Designing an antibody Fv against a Stenotrophomonas DUF6869 protein

The binder covers a largely helical surface of a DUF6869 domain-containing protein from Stenotrophomonas, where nonpolar side chains lie among charged ones. All structures and outcomes here are computed predictions, unverified by experiment.

Target sequence: MDVIDDLIQADGALAWRVIDGIRRINGSDRVLASLAAGPLEDFLVAHGEDCTSGIEALARHDVQLGRLLLGVWQGRLSEALWARIQSISLTGR

Starting Fv: VH: QVQLVQSGAEVKKPGASVKVSCKASGYTILKDVVHWVRQAPGQRLEWMGWILPFLDVTRYSQKFQDRVTITRDTSTTTAYMELSSLRSEDTAVYYCALDTEDVSPFTMNIWGQGTMVTVSS VL: DIVMTQSPDSLAVSLGERATINCKSSQSLLYEKDGKNDLAWYQQKPGQPPNLLIYWASTRASGVPDRFSGSGSGTDFTLTISSLQAEDVAVYYCHQTEEYPLTFGGGTKVEIK

A model of the two together, with the target as the first chain:
């Protein structure tokens, strides 16, 4: 059972806070890669259409968040959402 | 379609707090960034901070960080700005504004009508 | 903080004539990765909230008349009203979104001569 996957479905804001908190505590490449390939991808599948403009706003002034987004794979993301996430990760600060 | 409707004018004494509401009508989910901007009489606009209501994430201007709190209620699509320890120089019109994905990031394309806050002895 | 300086402070222009408003930033607003300038223009009429005219320095917002145009890059920007109308009497503000805190210019009041 993945506790974060259950949280993603039940409470998107809290799930985001957990993901965001982990990256702020430990921004190592290994941690960022694990977040991107796991919980962040799952979060974006569930909520990405509803929050990409906000994530873009956050990443614009946050280099680490941009690097985190760069590690996200398409997976189950729609082509449009995937293209948006790639754009955010490449133009983020 | 989308409108921001703010709470009414307020008169406060120095040292008090004020909480201004900003309701987004025409939305079912408030997923765009909501900015708070003030304008003292005859002065330029001054950015105070923003909230991303869907994720409950905030950013504050350092000038106001110790005194401002921006919150939301997702069930009513309402954002709030609370400014504490009011001083006479806080007399201003306070605006909420939306930063929608139709425009560049942090560009405010939908504005509330403004809330006059007067701080006087 | 990025300081935004507008000139002139006020401007009187005859109906149908061109109005030109300048805005200078203390730092470059050009984001080289996408080639866009983090600069917007707002119009504010008396007793009303601001209204977005231009973003990315030169992109006209939806519903804004063609007589409004923005130009410039880096630190020097211009808002032009090609043929001033009576309803264009307002204060105009530039606004930078490159760096926190997001800062506005001091405004330029446009009046009919």
């Amino acid at each position: 059972m993945d506790v974060i996957d259950d949280l993603i479905q039940a409470d998107g804001a809290l799930a985001w806070r957990v993901i965001d908190g982990i990256r702020r505590i430990n921004g190592s490449d290994r941690v960022l890669a694990s977040l991107a390939a796991g919980p962040l991808e799952d979060f974006l599948v569930a909520h990405g259409e509803d929050c990409t403009s906000g994530i873009e706003a956050l990443a614009r002034h946050d280099v680490q968040l941009g690097r985190l987004l760069l590690g996200v794979w398409q997976g189950r993301l729609s082509e449009a959402l995937w293209a948006r996430i790639q754009s955010i990760s490449l133009t983020g600060r | 379609q989308v409108q921001l409707v703010q709470s009414g004018a307020e008169v406060k004494k120095p040292g008090a707090s004020v909480k201004v509401s900003c309701k987004a009508s025409g939305y079912t989910i408030l997923k765009d960034v909501v900015h708070w901007v003030r304008q003292a009489p005859g002065q330029r606009l001054e950015w105070m901070g923003w909230i991303l209501p869907f994720l409950d994430v905030t950013r504050y201007s350092q000038k106001f960080q110790d005194r401002v709190t921006i919150t939301r209620d997702t069930s009513t699509t309402t954002a709030y700005m609370e400014l504490s320890s009011l001083r006479s120089e806080d007399t201003a019109v306070y605006y909420c504004a939306l930063d929608t994905e139709d425009v560049s990031p942090f560009t405010m394309n939908i504005w509330g009508q403004g809330t006059m806050v007067t701080v006087s002895s | 903080d990025i300081v935004m300086t507008q000139s002139p402070d006020s401007l009187a222009v005859s109906l149908g004539e061109r109005a030109t408003i300048n805005c200078k930033s203390s730092q470059s607003l050009l984001y080289e990765k996408d080639g866009k300038n983090d600069l917007a223009w707002y119009q504010q009429k008396p007793g009303q909230p601001p209204n977005l005219l231009i973003y990315w320095a030169s992109t006209r917002a939806s519903g804004v008349p063609d007589r409004f145009s923005g130009s410039g890059s880096g630190t020097d920007f211009t808002l032009t009203i090609s043929s001033l109308q009576a309803e264009d009497v307002a204060v105009y503000y530039c606004h930078q979104t490159e760096e926190y805190p997001l800062t506005f210019g001091g405004g330029t009041k446009v009046e009919i001569k």

Numbering is sequential along each chain. Binder residues are labelled heavy-chain or light-chain, and all others belong to the target. Each round alters the reference, the best design so far, which is initially the starting Fv.

1. Is serine in place of heavy-chain Leu55 predicted to improve or spoil binding? Result: It tends to spoil it. The leucine, in CDR-H2, rests against Trp16, Phe43 and Cys51, whereas the serine variant has no reliable docked arrangement. A small polar side chain probably cannot cover this greasy patch.

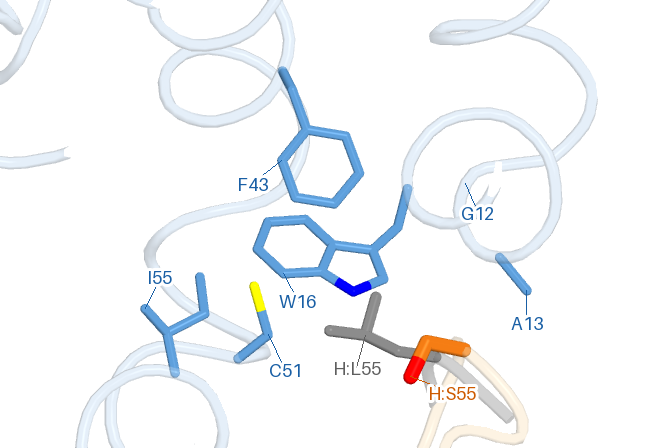
Serine in place of heavy-chain Leu55, overlaid on the earlier pose near Trp16, Phe43 and Cys51, with the old side chain gray, the new orange and target residues blue. Dashes in these pictures mark polar contacts in a single prediction; some don't hold up in repeat predictions, and the text doesn't count them.

2. Might phenylalanine in place of light-chain Tyr31, with tyrosine in place of light-chain Lys33, be expected to bind more poorly? Result: No, it should bind better, and it becomes the reference. In CDR-L1, the phenylalanine keeps Arg60 and adds His61, but gives up Arg93 and Thr91, including a backbone hydrogen bond to the latter. The new tyrosine covers Leu90 and Thr91, where lysine met only Thr91. Broader packing may help, though neither change can be credited alone.

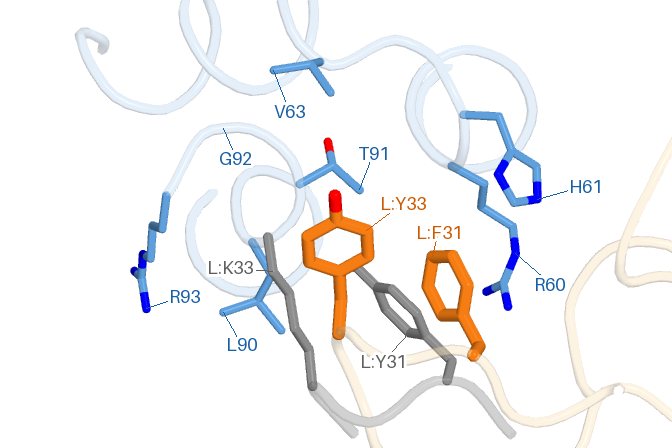
Phenylalanine in place of light-chain Tyr31 and tyrosine in place of light-chain Lys33, near Arg60, His61, Leu90 and Thr91.

3. Is asparagine in place of light-chain Glu98 worth keeping? Result: Yes, predicted binding improves, making this the reference. Both residues hydrogen-bond to His61 through the CDR-L3 backbone, so the contacts leave the gain unexplained.

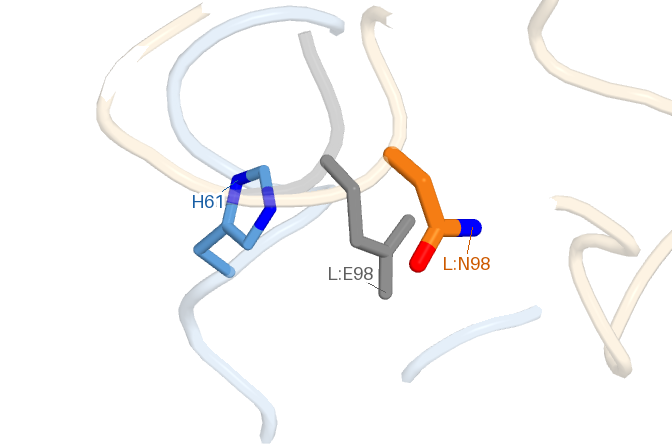
Asparagine in place of light-chain Glu98, beside His61.

4. With valine in place of heavy-chain Leu55 and arginine in place of heavy-chain Pro105, does the binder become less sticky? Result: Yes, much less, by prediction. The leucine lies against Trp16 and Phe43, and the CDR-H3 proline against Glu56 and Arg60; the variant has no dependable pose. Valine may be too short, or arginine repelled by Arg60, but the effects cannot be separated.

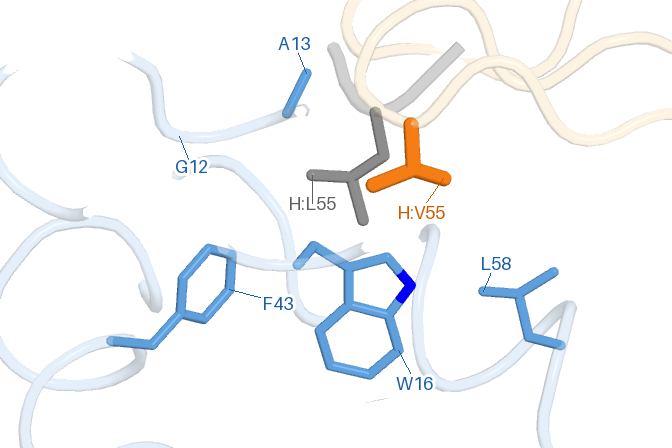
Valine in place of heavy-chain Leu55, near Trp16 and Phe43.

5. Would isoleucine in place of heavy-chain Leu55 cost the binder grip? Result: Yes, its modelled grip loosens. Isoleucine keeps Trp16 but trades Phe43 for Ala13, and neighboring heavy-chain Phe54 loses Cys51. The two side chains are equal in size, so the position of the branch seems to matter.

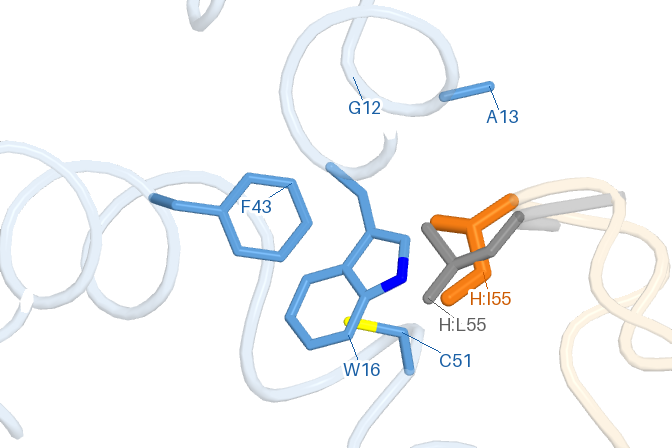
Isoleucine in place of heavy-chain Leu55, near Ala13, Trp16 and Phe43.

6. Do leucine in place of heavy-chain Phe106 and methionine in place of light-chain Asp34 together improve or spoil binding? Result: They are predicted to spoil it badly. The CDR-H3 phenylalanine spans Ala57, Arg60 and His61, while leucine reaches only Ala57. The aspartate grazes Arg60, and methionine merely brushes Ser87. Losing both a broad ring and a negative charge near Arg60 may explain the decline, in unknown shares.

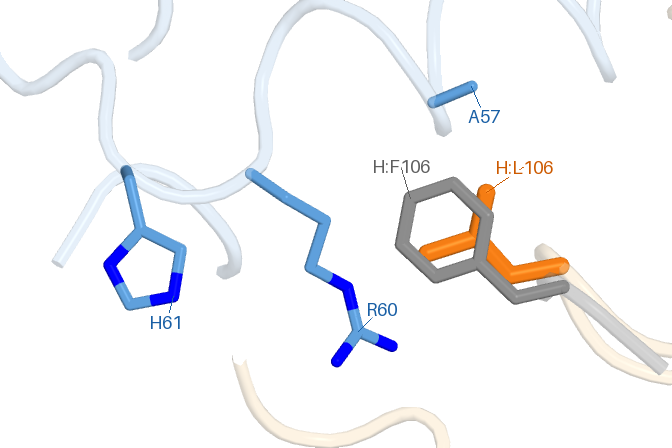
Leucine in place of heavy-chain Phe106, near Ala57, Arg60 and His61.

7. Might isoleucine in place of heavy-chain Glu101 be expected to bind more poorly? Result: Yes, far poorer binding is expected. This CDR-H3 glutamate hydrogen-bonds to Thr52, which a hydrocarbon side chain cannot do, and the variant finds no convincing pose. The position appears to need a polar group.

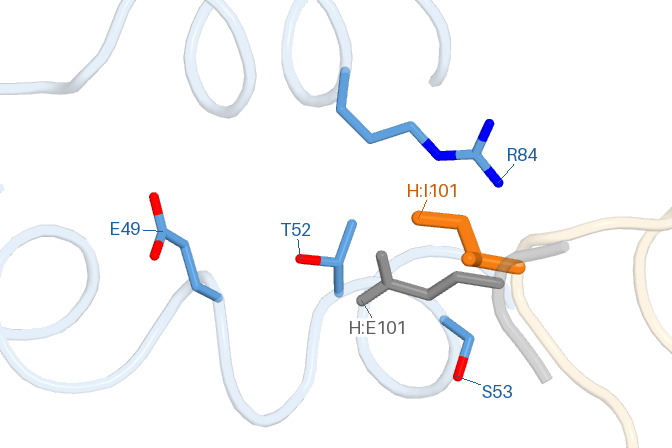
Isoleucine in place of heavy-chain Glu101, near Thr52 and Arg84.

8. Is glutamate in place of light-chain Asp34 worth adopting? Result: No, predicted binding declines. Aspartate only skims Arg60, while the longer glutamate brings its negative charge close to Glu56, probably causing repulsion. Light-chain Tyr33 also loses Thr91.

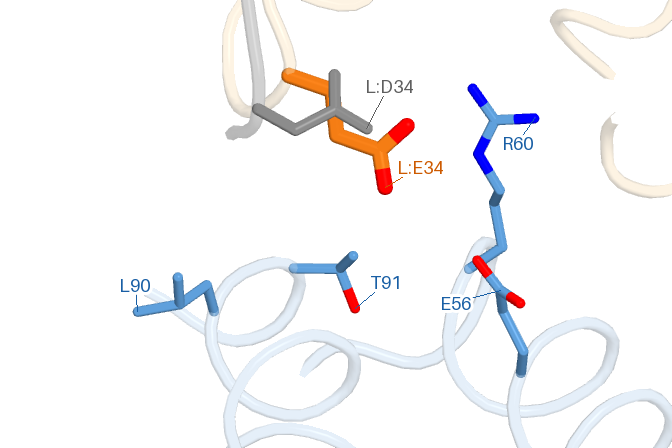
Glutamate in place of light-chain Asp34, near Glu56 and Arg60.

9. With tyrosine in place of heavy-chain Phe106, does the binder become less sticky? Result: Yes, in the model it does. The ring still meets Ala57 and Arg60 and gains a hydrogen bond to the Ala57 backbone, but it leaves His61. Heavy-chain Asp32 also loses its hydrogen bond to Ser53. Accommodating the hydroxyl may cost more than the new bond repays.

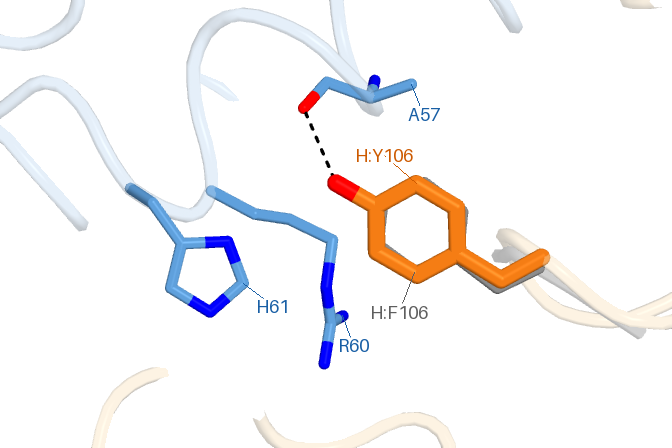
Tyrosine in place of heavy-chain Phe106, near Ala57, Arg60 and His61.

10. Would methionine in place of heavy-chain Leu55 loosen the binder's grip? Result: Yes, the predicted grip loosens greatly. Methionine keeps Trp16 and reaches Cys51 and Ile55 but, like isoleucine, misses Phe43. Heavy-chain Val57 loses Leu58, and light-chain Asn98 its bond to His61. Nonpolar character apparently cannot substitute for leucine's shape.

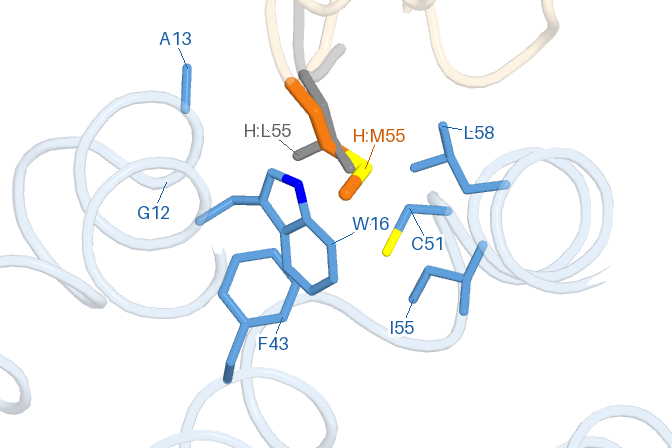
Methionine in place of heavy-chain Leu55, near Trp16, Phe43, Cys51 and Ile55.

11. Does glutamate in place of heavy-chain Asp99 tend to improve or spoil binding? Result: It spoils predicted binding severely. Either acid makes only marginal contact with Ser53, which explains little. However, heavy-chain Asp32 loses its bond to Ser53 and heavy-chain Pro105 leaves Arg60, suggesting that the extra length disturbs CDR-H3 and its surroundings.

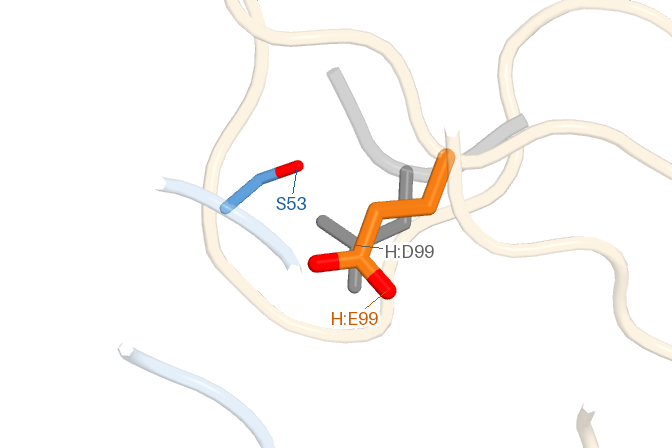
Glutamate in place of heavy-chain Asp99, beside Ser53.

12. Might tryptophan in place of light-chain Asp38 be expected to bind more poorly? Result: Yes, it should bind much more poorly. The CDR-L1 aspartate forms a salt bridge with Arg60, and the variant cannot be placed reliably on the target. Both the missing charge and the added bulk could contribute.

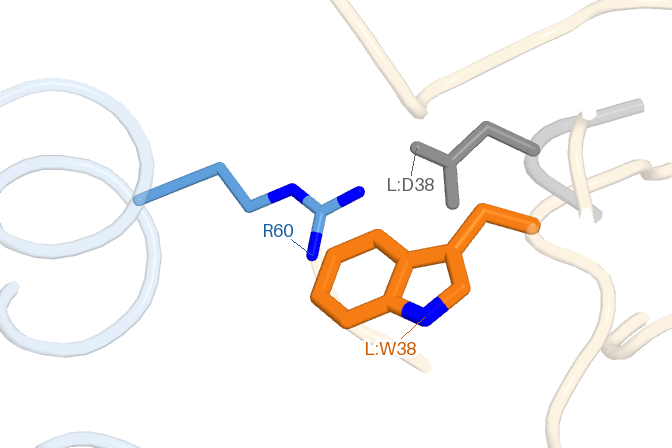
Tryptophan in place of light-chain Asp38, beside Arg60.

13. Is asparagine in place of light-chain Tyr33 worth keeping? Result: No, computed binding declines. Asparagine exchanges ring packing on Leu90 and Thr91 for hydrogen bonds to their backbones and to that of Arg93, which it also lies against. Heavy-chain Asp56 gains a salt bridge with Arg17. These polar contacts may give little net benefit because they replace bonds to water.

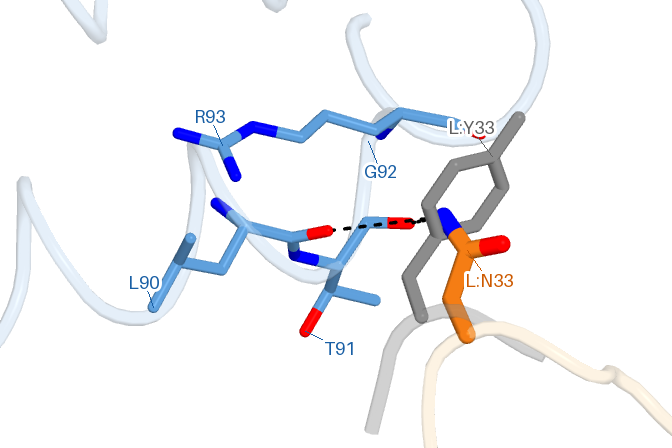
Asparagine in place of light-chain Tyr33, near Leu90, Thr91 and Arg93.

14. With isoleucine in place of heavy-chain Leu52, does the binder become less sticky? Result: No, it is predicted to become much stickier, and is the new reference. Leucine meets only Gly54, while isoleucine also reaches Leu58, which heavy-chain Trp50 and heavy-chain Val57 relinquish. Light-chain Phe31 gains Thr91, and heavy-chain Asp32 loses its bond to Ser53. Glycine leaves the helix surface open, and isoleucine's branch near the CDR-H2 backbone may fit there more snugly.

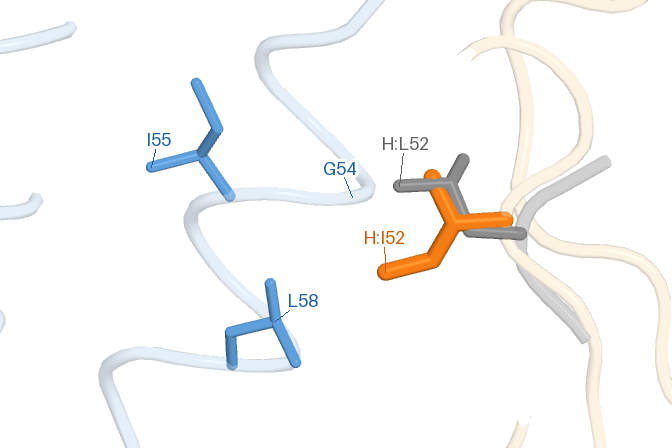
Isoleucine in place of heavy-chain Leu52, near Gly54 and Leu58.

15. Would valine in place of light-chain Phe31 weaken the grip? Result: Yes, a looser grip is expected. The ring lies against Arg60 and Thr91, whereas valine touches only Arg93. Two salt bridges in the reference also vanish: heavy-chain Glu101 to Arg84, and light-chain Asp34 to Arg60. The ring may help seat the wider interface.

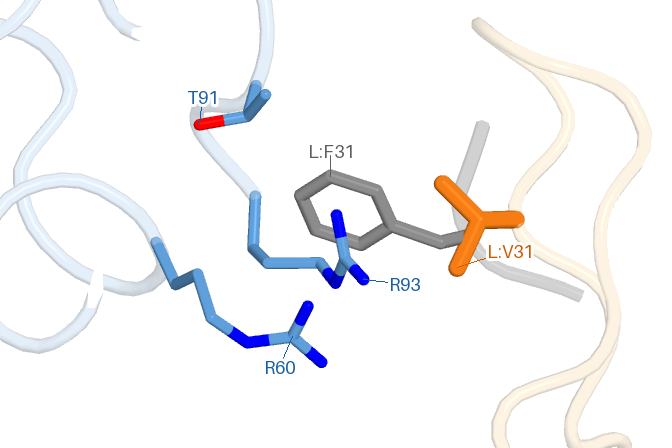
Valine in place of light-chain Phe31, near Arg60, Thr91 and Arg93.

16. Does asparagine in place of heavy-chain Ile52 improve or spoil binding? Result: It is predicted to spoil it sharply. Isoleucine covers Gly54 and Leu58, and without it no trustworthy pose emerges. An amide probably finds few hydrogen-bond partners on this nonpolar surface.

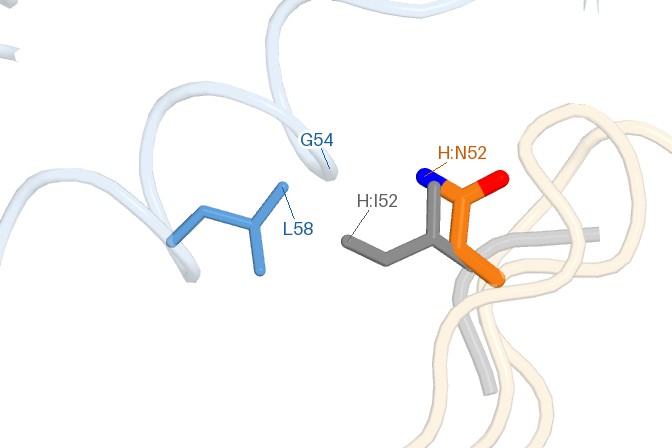
Asparagine in place of heavy-chain Ile52, near Gly54 and Leu58.

17. Might methionine in place of heavy-chain Leu55, with asparagine in place of light-chain Tyr100, be expected to bind more poorly? Result: Yes, poorer binding is expected. Methionine keeps Trp16 but swaps Phe43 and Cys51 for Ile55. The CDR-L3 tyrosine leans on His61, while asparagine makes no lasting contact. Heavy-chain Arg59 also approaches the like-charged Arg24. Round 10 makes methionine a suspect, but asparagine's own effect remains unknown.

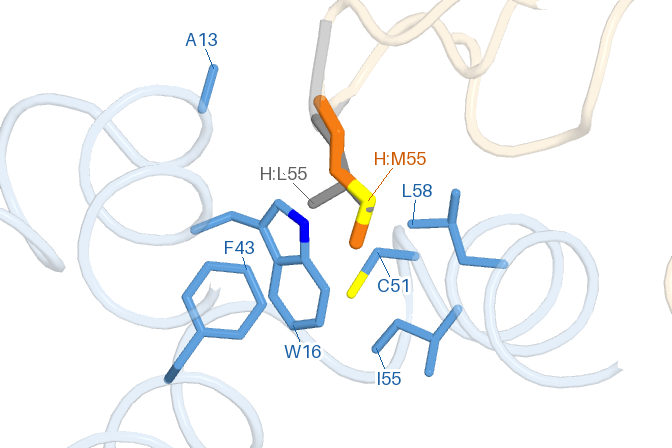
Methionine in place of heavy-chain Leu55, near Trp16, Phe43, Cys51 and Ile55.

18. Is aspartate in place of heavy-chain Glu101 worth adopting? Result: Not especially; predicted binding barely changes, and the reference stands. Both acids hydrogen-bond to Thr52 and form a salt bridge with Arg84. Aspartate adds a bond to the Ser53 backbone but sits near negative Glu56, effects that may cancel.

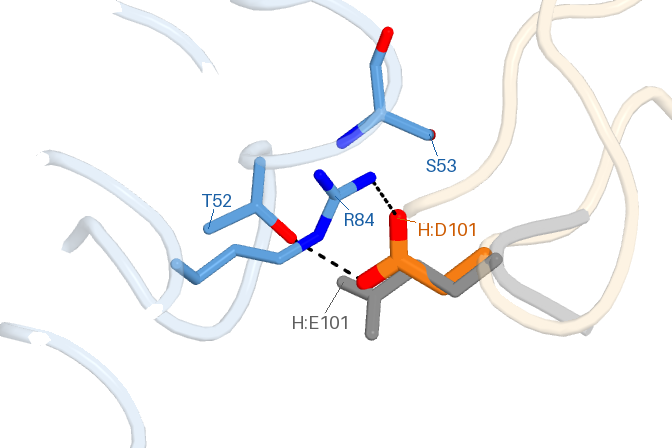
Aspartate in place of heavy-chain Glu101, near Thr52, Ser53 and Arg84.

The best design comes from round 14 and carries the changes of rounds 2, 3 and 14: light-chain Phe31, light-chain Tyr33, light-chain Asn98 and heavy-chain Ile52. It has a confidently modelled interface and is predicted to bind far better than the start.

Final Fv: VH: QVQLVQSGAEVKKPGASVKVSCKASGYTILKDVVHWVRQAPGQRLEWMGWIIPFLDVTRYSQKFQDRVTITRDTSTTTAYMELSSLRSEDTAVYYCALDTEDVSPFTMNIWGQGTMVTVSS VL: DIVMTQSPDSLAVSLGERATINCKSSQSLLFEYDGKNDLAWYQQKPGQPPNLLIYWASTRASGVPDRFSGSGSGTDFTLTISSLQAEDVAVYYCHQTNEYPLTFGGGTKVEIK

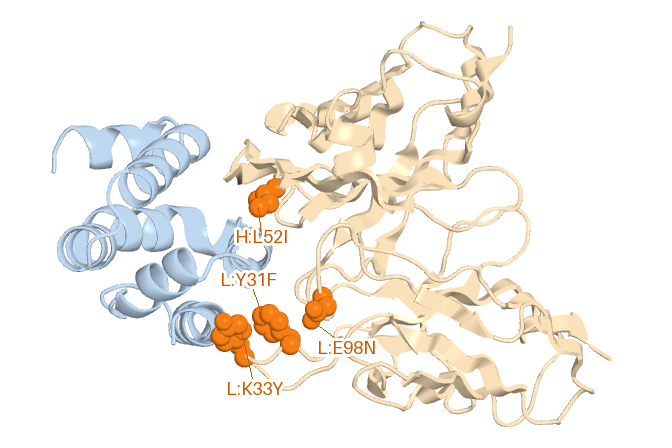
The final complex, with the target pale blue, the binder pale orange and side chains differing from the start as orange spheres.

The predictions favor closely fitted nonpolar side chains in CDR-H2: heavy-chain Ile52 over Gly54 and Leu58, and heavy-chain Leu55 against Trp16, Phe43 and Cys51. They favor aromatic rings at heavy-chain 106, where phenylalanine spans Ala57, Arg60 and His61, and at light-chain 31 and 33, along Arg60, Leu90 and Thr91. Arg60 is best served by short acids at light-chain 34 and 38, while Thr52 and Arg84 accept either acid at heavy-chain 101. Asparagine is preferred to glutamate at light-chain 98, for unclear reasons.

The predictions discourage polar or reshaped side chains at heavy-chain 55, an amide at heavy-chain 52, longer acids at heavy-chain 99 or light-chain 34, nonpolar replacements for the charge-paired acids, and trading ring packing for extra hydrogen bonds.